The target is a DUF3467 domain-containing protein.

Target sequence: MNDENPPLQIEIDDGVARGIYTNLALLTHSETEFILDFLFIQPQTPKTKVLTRLVTSPVHAKRLMTALADNIAKYEARFGTIAAAEPSAPPRPGVYQ

Starting minibinder sequence: GPPFSYKEDSPITLVLNLPSKEFKLFIYIPSKGGKKDFIKKLKKRFEKEAKKYPKNAKFILEIAEAIIDYVNKN

Here is the predicted structure of the unmutated complex.
């Protein structure tokens, strides 16, 4: 009989696995938290709601930014450069003045 | 209100990606001066888009006003 605890298991409910489409993000922070509000704007709907709010630490937010940038670079290596929709956007948000 | 809020001196960044047949809103707004700076940049940018798409200008400006109302209330 195995009396060892099982290893860490990660599961996802079907509703969460379906995901949430989002096309609008509002990001802000306090000293201790980053807040990521995700919304979906529809042209024929006059109201929209915040669909989900993620709250995380400044250290985790910074590491998440790096992970996303790396994942985007891998995507572009396989499928070509993502065409930016706004050519006037700063190349490095938060660093440029 | 909520335990986390949009404070007057906290920068706000907006990323909007709305590809519609009639108009396309691909908008990135960083704010370095807090809520007031964000609202100023948001109004300026959405007014520019509204001029570019006059048939959709009411909807485009309504997005900006809804965002302003939300960050002011929360």
């Amino acid at each position: 009989m195995n009396d060892e605890n099982p290893p860490l298991q990660i599961e996802i409910d079907d509703g969460v696995a379906r995901g949430i489409y989002t096309n609008l993000a509002l990001l802000t922070h306090s000293e201790t938290e980053f807040i990521l509000d995700f919304l979906f704007i529809q042209p024929q709907t006059p109201k929209t709601k915040v669909l989900t709010r993620l709250v995380t630490s400044p250290v985790h937010a910074k590491r998440l930014m790096t992970a996303l940038a790396d994942n985007i670079a891998k995507y572009e290596a396989r499928f070509g450069t993502i065409a930016a929709a706004e050519p006037s956007a700063p190349p490095r948000p938060g660093v440029y003045q | 209100g909520p335990p986390f809020s949009y404070k007057e001196d906290s920068p706000i960044t907006l990323v909007l990606n709305l590809p519609s047949k009639e108009f396309k809103l691909f908008i990135y707004i960083p704010s370095k001066g807090g809520k007031k700076d964000f609202i100023k940049k948001l109004k300026k940018r959405f007014e520019k888009e509204a001029k570019k798409y006059p048939k959709n200008a009411k909807f485009i400006l309504e997005i900006a006003e809804a965002i302003i109302d939300y960050v002011n209330k929360n």

All structures and binding outcomes here are computed predictions, with no experiment behind them.

Problem: Is a binder with tyrosine in place of Phe4 and lysine in place of Phe26 likely to gain or lose affinity?

Solution: It is predicted to lose a great deal. In the starting binder, loop residue Phe4 lies against the target's Glu33, Ile35 and Val55 and hydrogen-bonds through its backbone to target Arg53. Phe26, on the binder's second strand, touches target Ala85. The mutant cannot be placed reliably on the target, so neither edit can be singled out.

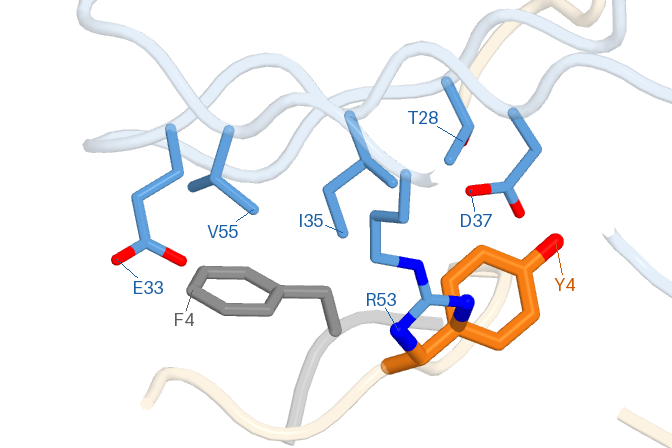
Tyrosine in place of Phe4 near target Glu33, Ile35, Arg53 and Val55, with the old side chain gray, the new one orange and target residues blue. In every panel, a dashed line is a polar contact in that particular model; the description keeps to bonds found in a majority of the models.

Problem: Would valine in place of Asn17 and proline in place of Phe26 be worth keeping in the binder?

Solution: No, predicted binding declines. Asn17, on the binder's first strand, pairs backbone to backbone with target Asn23, and Phe26 meets target Ala85. No dependable complex emerges for the mutant. Proline lacks an amide hydrogen and may disturb the second strand, though the valine could also contribute.

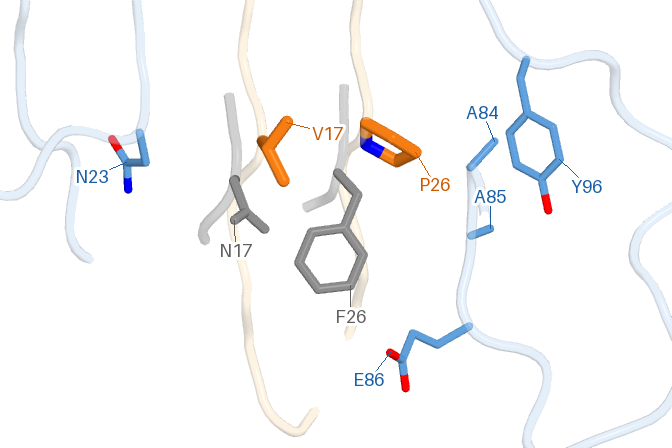
Proline in place of Phe26 and valine in place of Asn17, with target Asn23, Ala85 and Glu86.

Problem: Is the mutant with tyrosine in place of Leu18 and isoleucine in place of Phe38 a stronger binder?

Solution: No, it is modelled as weaker. Tyr18 keeps the leucine's contact with target Pro43 and adds target Ile41, but the binder's Phe59 loses Ile41, perhaps crowded by the new ring. On the binder's first helix, Phe38 only grazes target Leu26, and Ile38 makes no lasting contact.

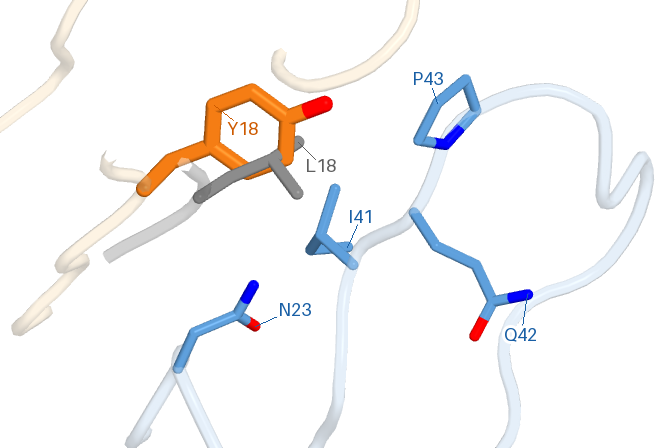
Tyrosine in place of Leu18, beside target Ile41, Gln42 and Pro43.

Problem: What happens when the binder carries tyrosine in place of Phe4, aspartate in place of Asn17 and lysine in place of Phe26?

Solution: Binding is expected to deteriorate sharply. The bound arrangement is too uncertain to show whether position 4 still reaches target Ile35 and Val55, or position 17 still pairs with target Asn23. The starting design remains the running best.

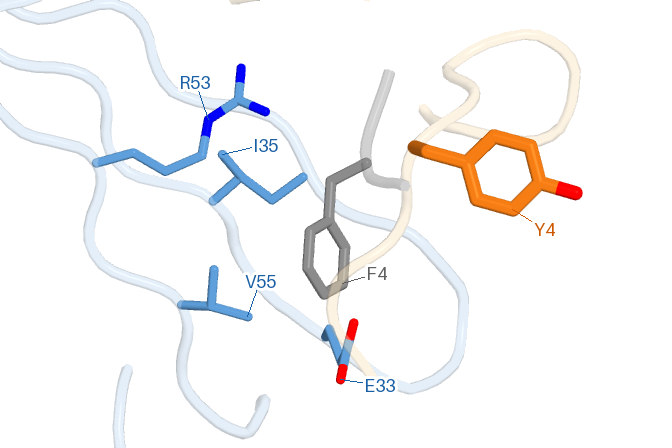
Tyrosine in place of Phe4, with target Glu33, Ile35, Arg53 and Val55.

Problem: Is affinity likely to rise or fall with tyrosine in place of the binder's Phe4, aspartate in place of Asn17 and leucine in place of Ile63?

Solution: It is predicted to rise, and all three edits enter the running best. Tyr4 keeps the phenylalanine's partners, Asp17 keeps the backbone bond to target Asn23, and Leu63, on the second helix, rests on target Ile41 as isoleucine does. Leucine's different branching may fit better, but the unchanged contacts do not reveal which edit helps.

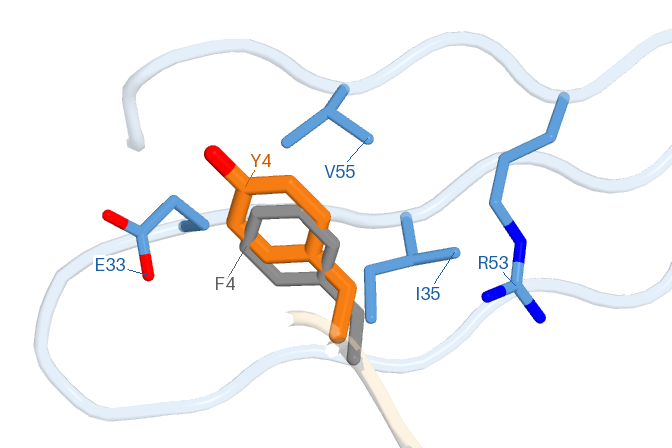
Target Glu33, Ile35, Arg53 and Val55 around tyrosine in place of the binder's Phe4.

Problem: If the binder takes leucine in place of Tyr6, asparagine in place of Ser10 and methionine in place of Val15, are they worth keeping?

Solution: No, computed binding falls steeply. Loop residue Tyr6 touches target Leu26, Thr28 and Asp37 and hydrogen-bonds to that aspartate; leucine, with no hydroxyl, retains only Thr28. The binder's Ile67 also loses target Leu26. Asn10 and Met15 preserve the bonds to the backbones of target His29 and Ala25, respectively, so losing tyrosine is the likeliest cause, though it is not tested alone.

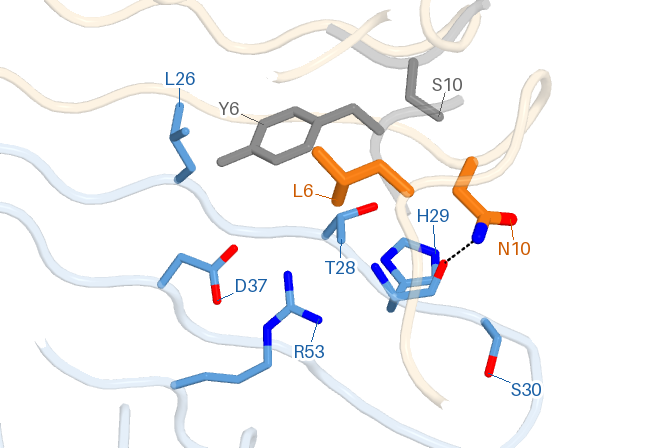
Leucine in place of Tyr6 and asparagine in place of Ser10, near target Leu26, Thr28, His29 and Asp37.

Problem: Do arginine in place of Lys7 and valine in place of Leu14 make the binder stronger?

Solution: No, it is predicted to bind about as well, and the running best stands. Arg7 meets target Ser30 just as lysine does. On the first strand, Leu14 spans target Leu24 and Leu26, whereas the shorter valine reaches only Leu26. New packing between the binder's Thr13 and target Leu27 may compensate.

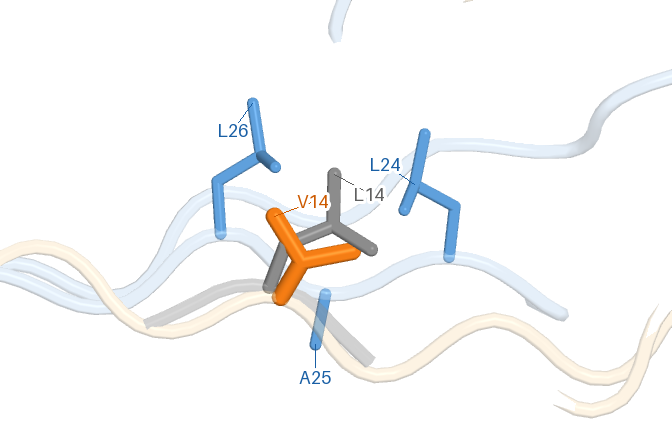
Valine in place of Leu14, beside target Leu24, Ala25 and Leu26.

Problem: What becomes of binding with glutamate in place of the binder's Leu16 and lysine in place of Phe26?

Solution: It is predicted to deteriorate badly. In the running best, Leu16 nestles against target Leu24 and Ile41, while Phe26 no longer has a regular target partner. The mutant's placement is unreliable, but pressing a carboxylate against two hydrophobic side chains would plausibly be costly.

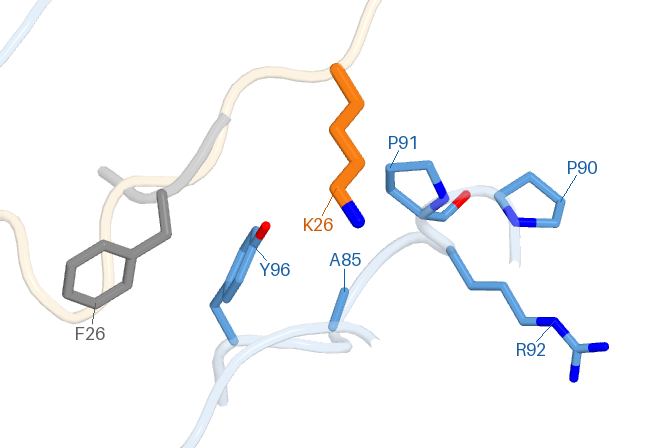
Lysine in place of Phe26, with the mutant laid onto the earlier design's pose near target Ala85, Arg92 and Tyr96.

Problem: Should the binder gain or lose affinity with alanine in place of Pro11, glutamine in place of Ile67 and leucine in place of Tyr70?

Solution: A large loss is expected. Loop residue Pro11 leans on target His29 and makes a backbone hydrogen bond to target Thr28. On the second helix, Ile67 and Tyr70 both cover target Leu26; Tyr70 also touches target Val50 and hydrogen-bonds to target Asp37 and Arg53. Leucine's side chain cannot make such bonds, but without a trustworthy mutant complex the blame cannot be divided.

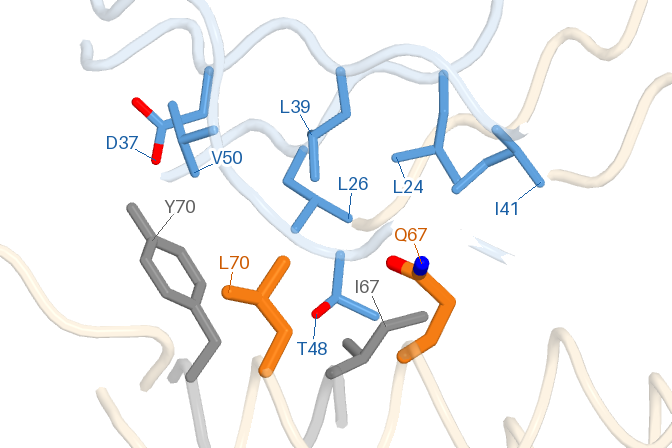
Leucine in place of Tyr70 and glutamine in place of Ile67, near target Leu24, Leu26, Asp37 and Val50.

Problem: Would the binder benefit from phenylalanine in place of Leu14, proline in place of Asp17 and arginine in place of Lys48?

Solution: No, modelled binding declines severely, and no clear docking emerges. Lys48, on the first helix, has no stable contact to lose. Proline could disrupt the backbone pairing of position 17 with target Asn23, and phenylalanine may be too bulky against target Leu24 and Leu26.

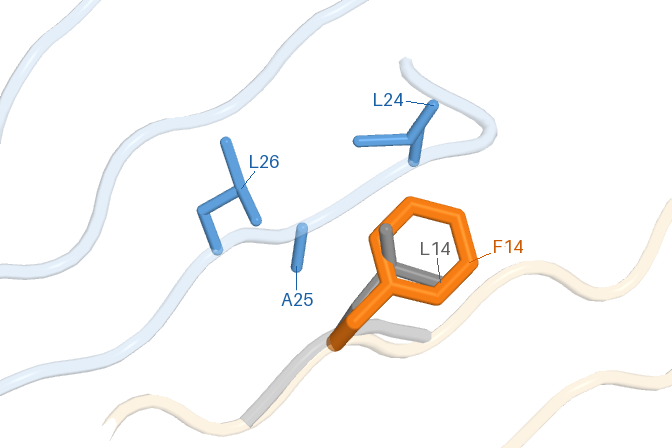
Phenylalanine in place of Leu14, with target Leu24, Ala25 and Leu26.

Problem: Is the binder stronger with phenylalanine in place of Tyr4, serine in place of Thr13 and methionine in place of Phe23?

Solution: No, predicted binding is about the same, and the edits are not carried forward. Phe4 keeps the tyrosine's contacts, suggesting that the hydroxyl matters little. Ser13 preserves the backbone pairing with target Leu27, and Met23 takes over the loop's contact with target Pro43. Elsewhere, the binder's Leu16 gains target Asn23 while its Tyr6 loses target Leu26.

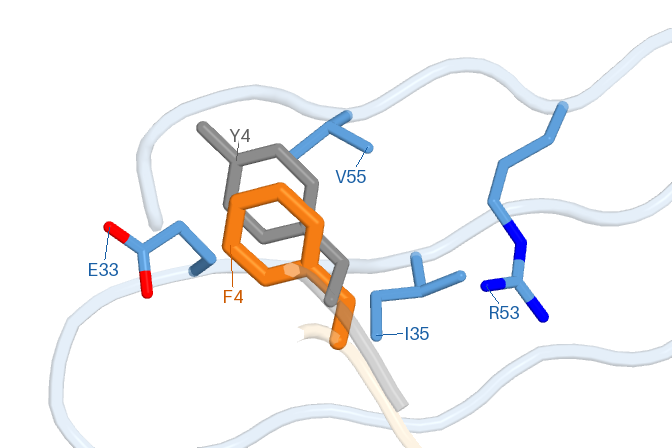
Phenylalanine in place of Tyr4, near target Glu33, Ile35, Arg53 and Val55.

Problem: What happens when the binder has proline in place of Ile12, alanine in place of Asp17 and asparagine in place of Lys73?

Solution: Binding is expected to become far weaker. Ile12 only brushes target Leu27 and Thr28, Asp17 pairs with target Asn23, and Lys73 has no consistent partner. The mutant's position on the target is unresolved. One possibility is that proline distorts the first strand just before the binder's Thr13 pairs with the target.

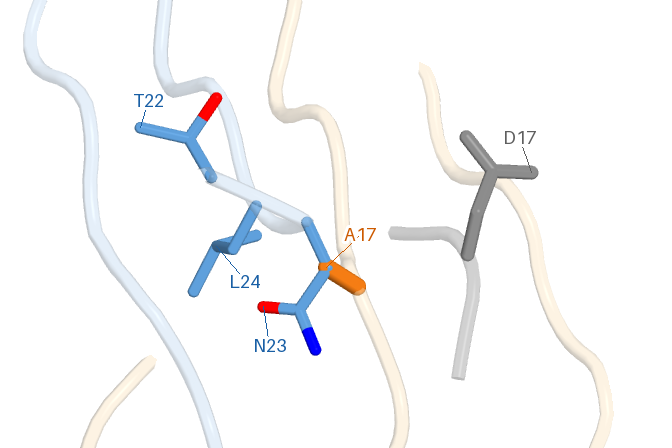
Alanine in place of Asp17, with the mutant overlaid on the earlier design's pose beside target Thr22, Asn23 and Leu24.

Problem: Which way is affinity likely to move with glutamine in place of the binder's Leu14, proline in place of Leu18 and alanine in place of Phe59?

Solution: It is predicted to drop a long way. Leu14 covers target Leu24 and Leu26, Leu18 meets target Pro43, and Phe59, on the second helix, lies across target Ile41, Gln42 and Pro43. No convincing complex is found, plausibly because three hydrophobic supports are altered at once.

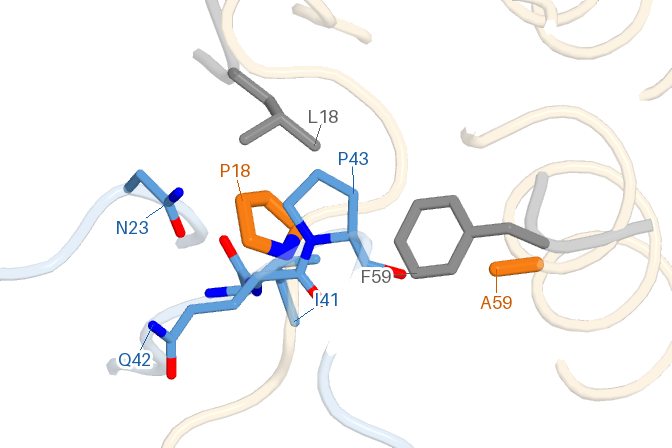
Alanine in place of Phe59 and proline in place of Leu18, laid onto the earlier design's pose near target Ile41, Gln42 and Pro43.

Problem: Are phenylalanine in place of Tyr4 and glutamate in place of Asp17 worth adopting in the binder?

Solution: No, computed binding declines. Phe4 retains the same partners and Glu17 still pairs with target Asn23, so the contacts offer no explanation. Since Phe4 is tolerated alongside Ser13 and Met23, suspicion falls tentatively on the longer glutamate.

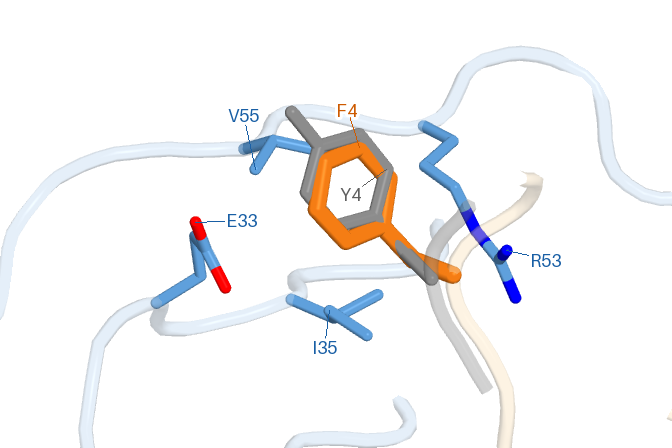
Target Glu33, Ile35, Arg53 and Val55 beside phenylalanine in place of the binder's Tyr4.

Problem: Does a mutant with alanine in place of Tyr4, tryptophan in place of Phe23 and glutamine in place of Phe59 bind more strongly?

Solution: No, it is predicted to be weaker. Ala4 gives up the packing against target Glu33, Ile35 and Val55 and the backbone bond to target Arg53. Trp23 still meets target Pro43, but Gln59 merely skims that proline and loses target Ile41 and Gln42. The missing rings at positions 4 and 59 probably leave hydrophobic surface uncovered.

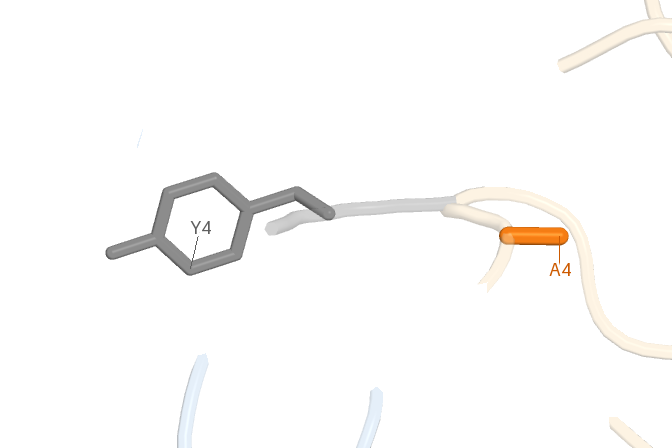
Alanine in place of Tyr4, with the old binder laid onto the new pose and no target residue close enough to draw.

Problem: How does binding respond when the binder carries glutamate in place of Pro19 and lysine in place of Phe26?

Solution: It is predicted to improve greatly, and both edits join the running best. Neither position holds a lasting target contact before or after, and the binder's Ile67 even loses target Leu26, so the contacts do not explain the gain. Replacing proline may let the first strand settle better. Lys26 also appears in three much poorer mutants, which suggests that its effect depends on its company.

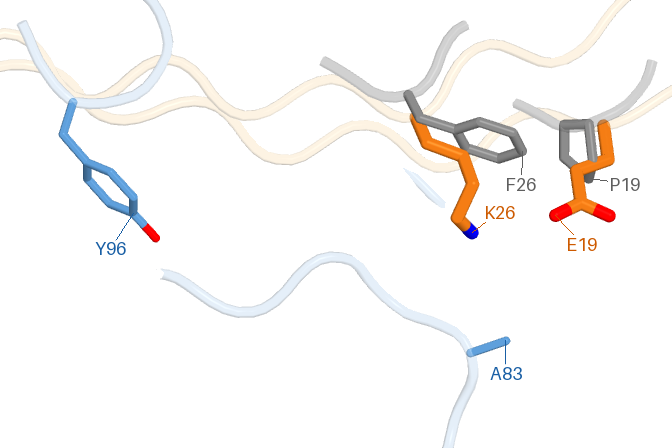
Lysine in place of Phe26 and glutamate in place of Pro19, with target Ala83 and Tyr96.

Problem: Is a binder with tryptophan in place of Ile12, tyrosine in place of Asp17 and lysine in place of Pro30 likely to gain or lose affinity?

Solution: A heavy loss is predicted. Trp12 presses on target Leu26 and Thr28, where isoleucine hardly engages the target. Tyr17 keeps the backbone pairing, and position 30 still has no steady partner. However, the binder's Tyr4 loses target Val55 and Arg53, and its Tyr6 loses the hydrogen bond to target Asp37. The bulky indole may displace that loop, costing more than the added packing returns.

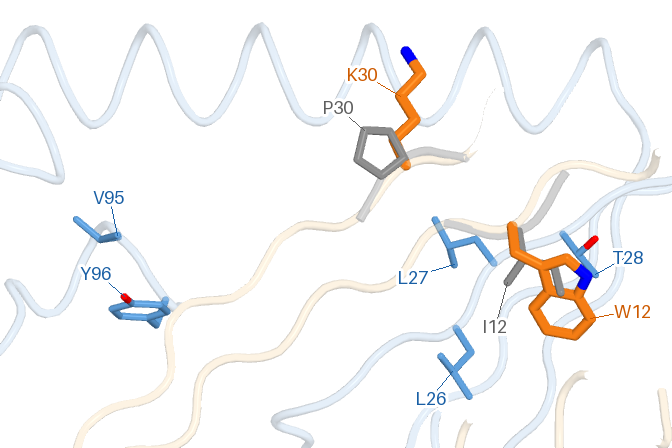
Tryptophan in place of Ile12 and lysine in place of Pro30, with target Leu26, Thr28, Val95 and Tyr96.

Problem: Would arginine in place of Lys32 and isoleucine in place of Leu63 be worth keeping in the binder?

Solution: No, modelled binding declines. Loop position 32 has no persistent contact either way, and Ile63 still meets target Ile41. The binder's Phe59 trades target Gln42 for Pro46, and its Ser20 gains target Pro43. This rearrangement hints that leucine, which generally suits helices better, is the better fit, although the arginine cannot be excluded.

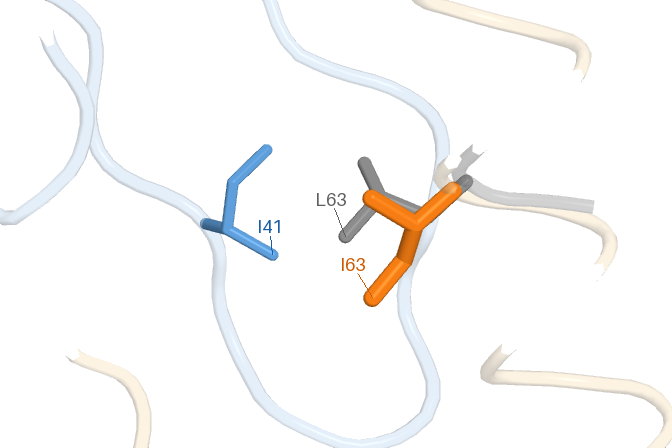
Isoleucine in place of Leu63, beside target Ile41.

Problem: Is the mutant with asparagine in place of Pro11, methionine in place of Val15 and tyrosine in place of Leu18 a stronger binder?

Solution: No, it is predicted to be far weaker. Met15 keeps the pairing with target Ala25, and Tyr18 keeps target Ile41 and Pro43. Asn11 retains the backbone bond to target Thr28 but loses the packing against target His29, and the binder's Ser10 loses its bond to that histidine's backbone. Proline's rigidity may hold this loop in shape, though the other edits could share the blame.

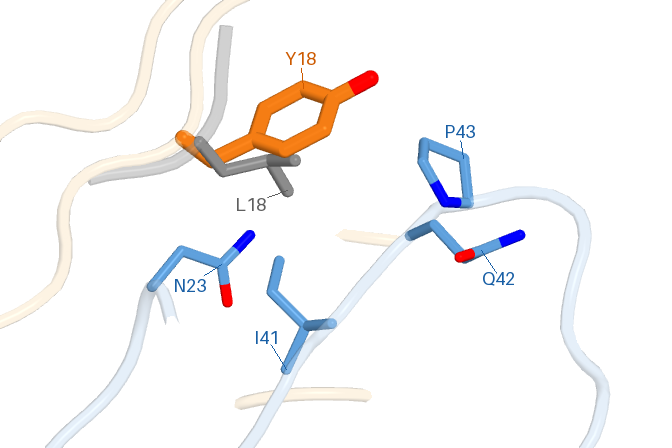
Tyrosine in place of Leu18, near target Asn23, Ile41, Gln42 and Pro43.

The best design overall carries tyrosine in place of Phe4, aspartate in place of Asn17, glutamate in place of Pro19, lysine in place of Phe26 and leucine in place of Ile63. Its interface is modelled with confidence, and it is predicted to bind far better than the starting design.

Final sequence: GPPYSYKEDSPITLVLDLESKEFKLKIYIPSKGGKKDFIKKLKKRFEKEAKKYPKNAKFILELAEAIIDYVNKN

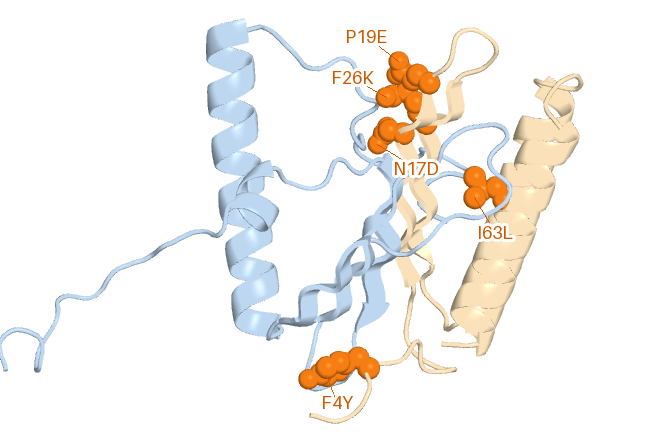
The whole final complex, with the target pale blue, the binder pale orange and side chains that differ from the start as orange spheres.

What, then, does this target want? The predictions favor a binder strand whose positions 13, 15 and 17 pair with the backbones of target Leu27, Ala25 and Asn23. Hydrophobic side chains support that pairing: the binder's Leu14, Leu16 and Leu18 cover target Leu24, Leu26, Ile41 and Pro43, while its Phe23, Phe59 and Leu63 gather around the target loop from Ile41 to Pro43.

They also favor an aromatic ring at binder position 4 against target Ile35 and Val55, tyrosines at 6 and 70 to hydrogen-bond with target Asp37, and the binder's Ser10 and Pro11 beside target His29. Its Glu19 and Lys26 are favored as a pair, despite having no steady target contact.

Because every mutant combines edits, the cautions are inferences. The predictions argue against new prolines in the binder's pairing strand, polar side chains at 14, 16 or 59, large rings at 12 or 18, and any added packing that comes at the cost of the existing hydrogen bonds.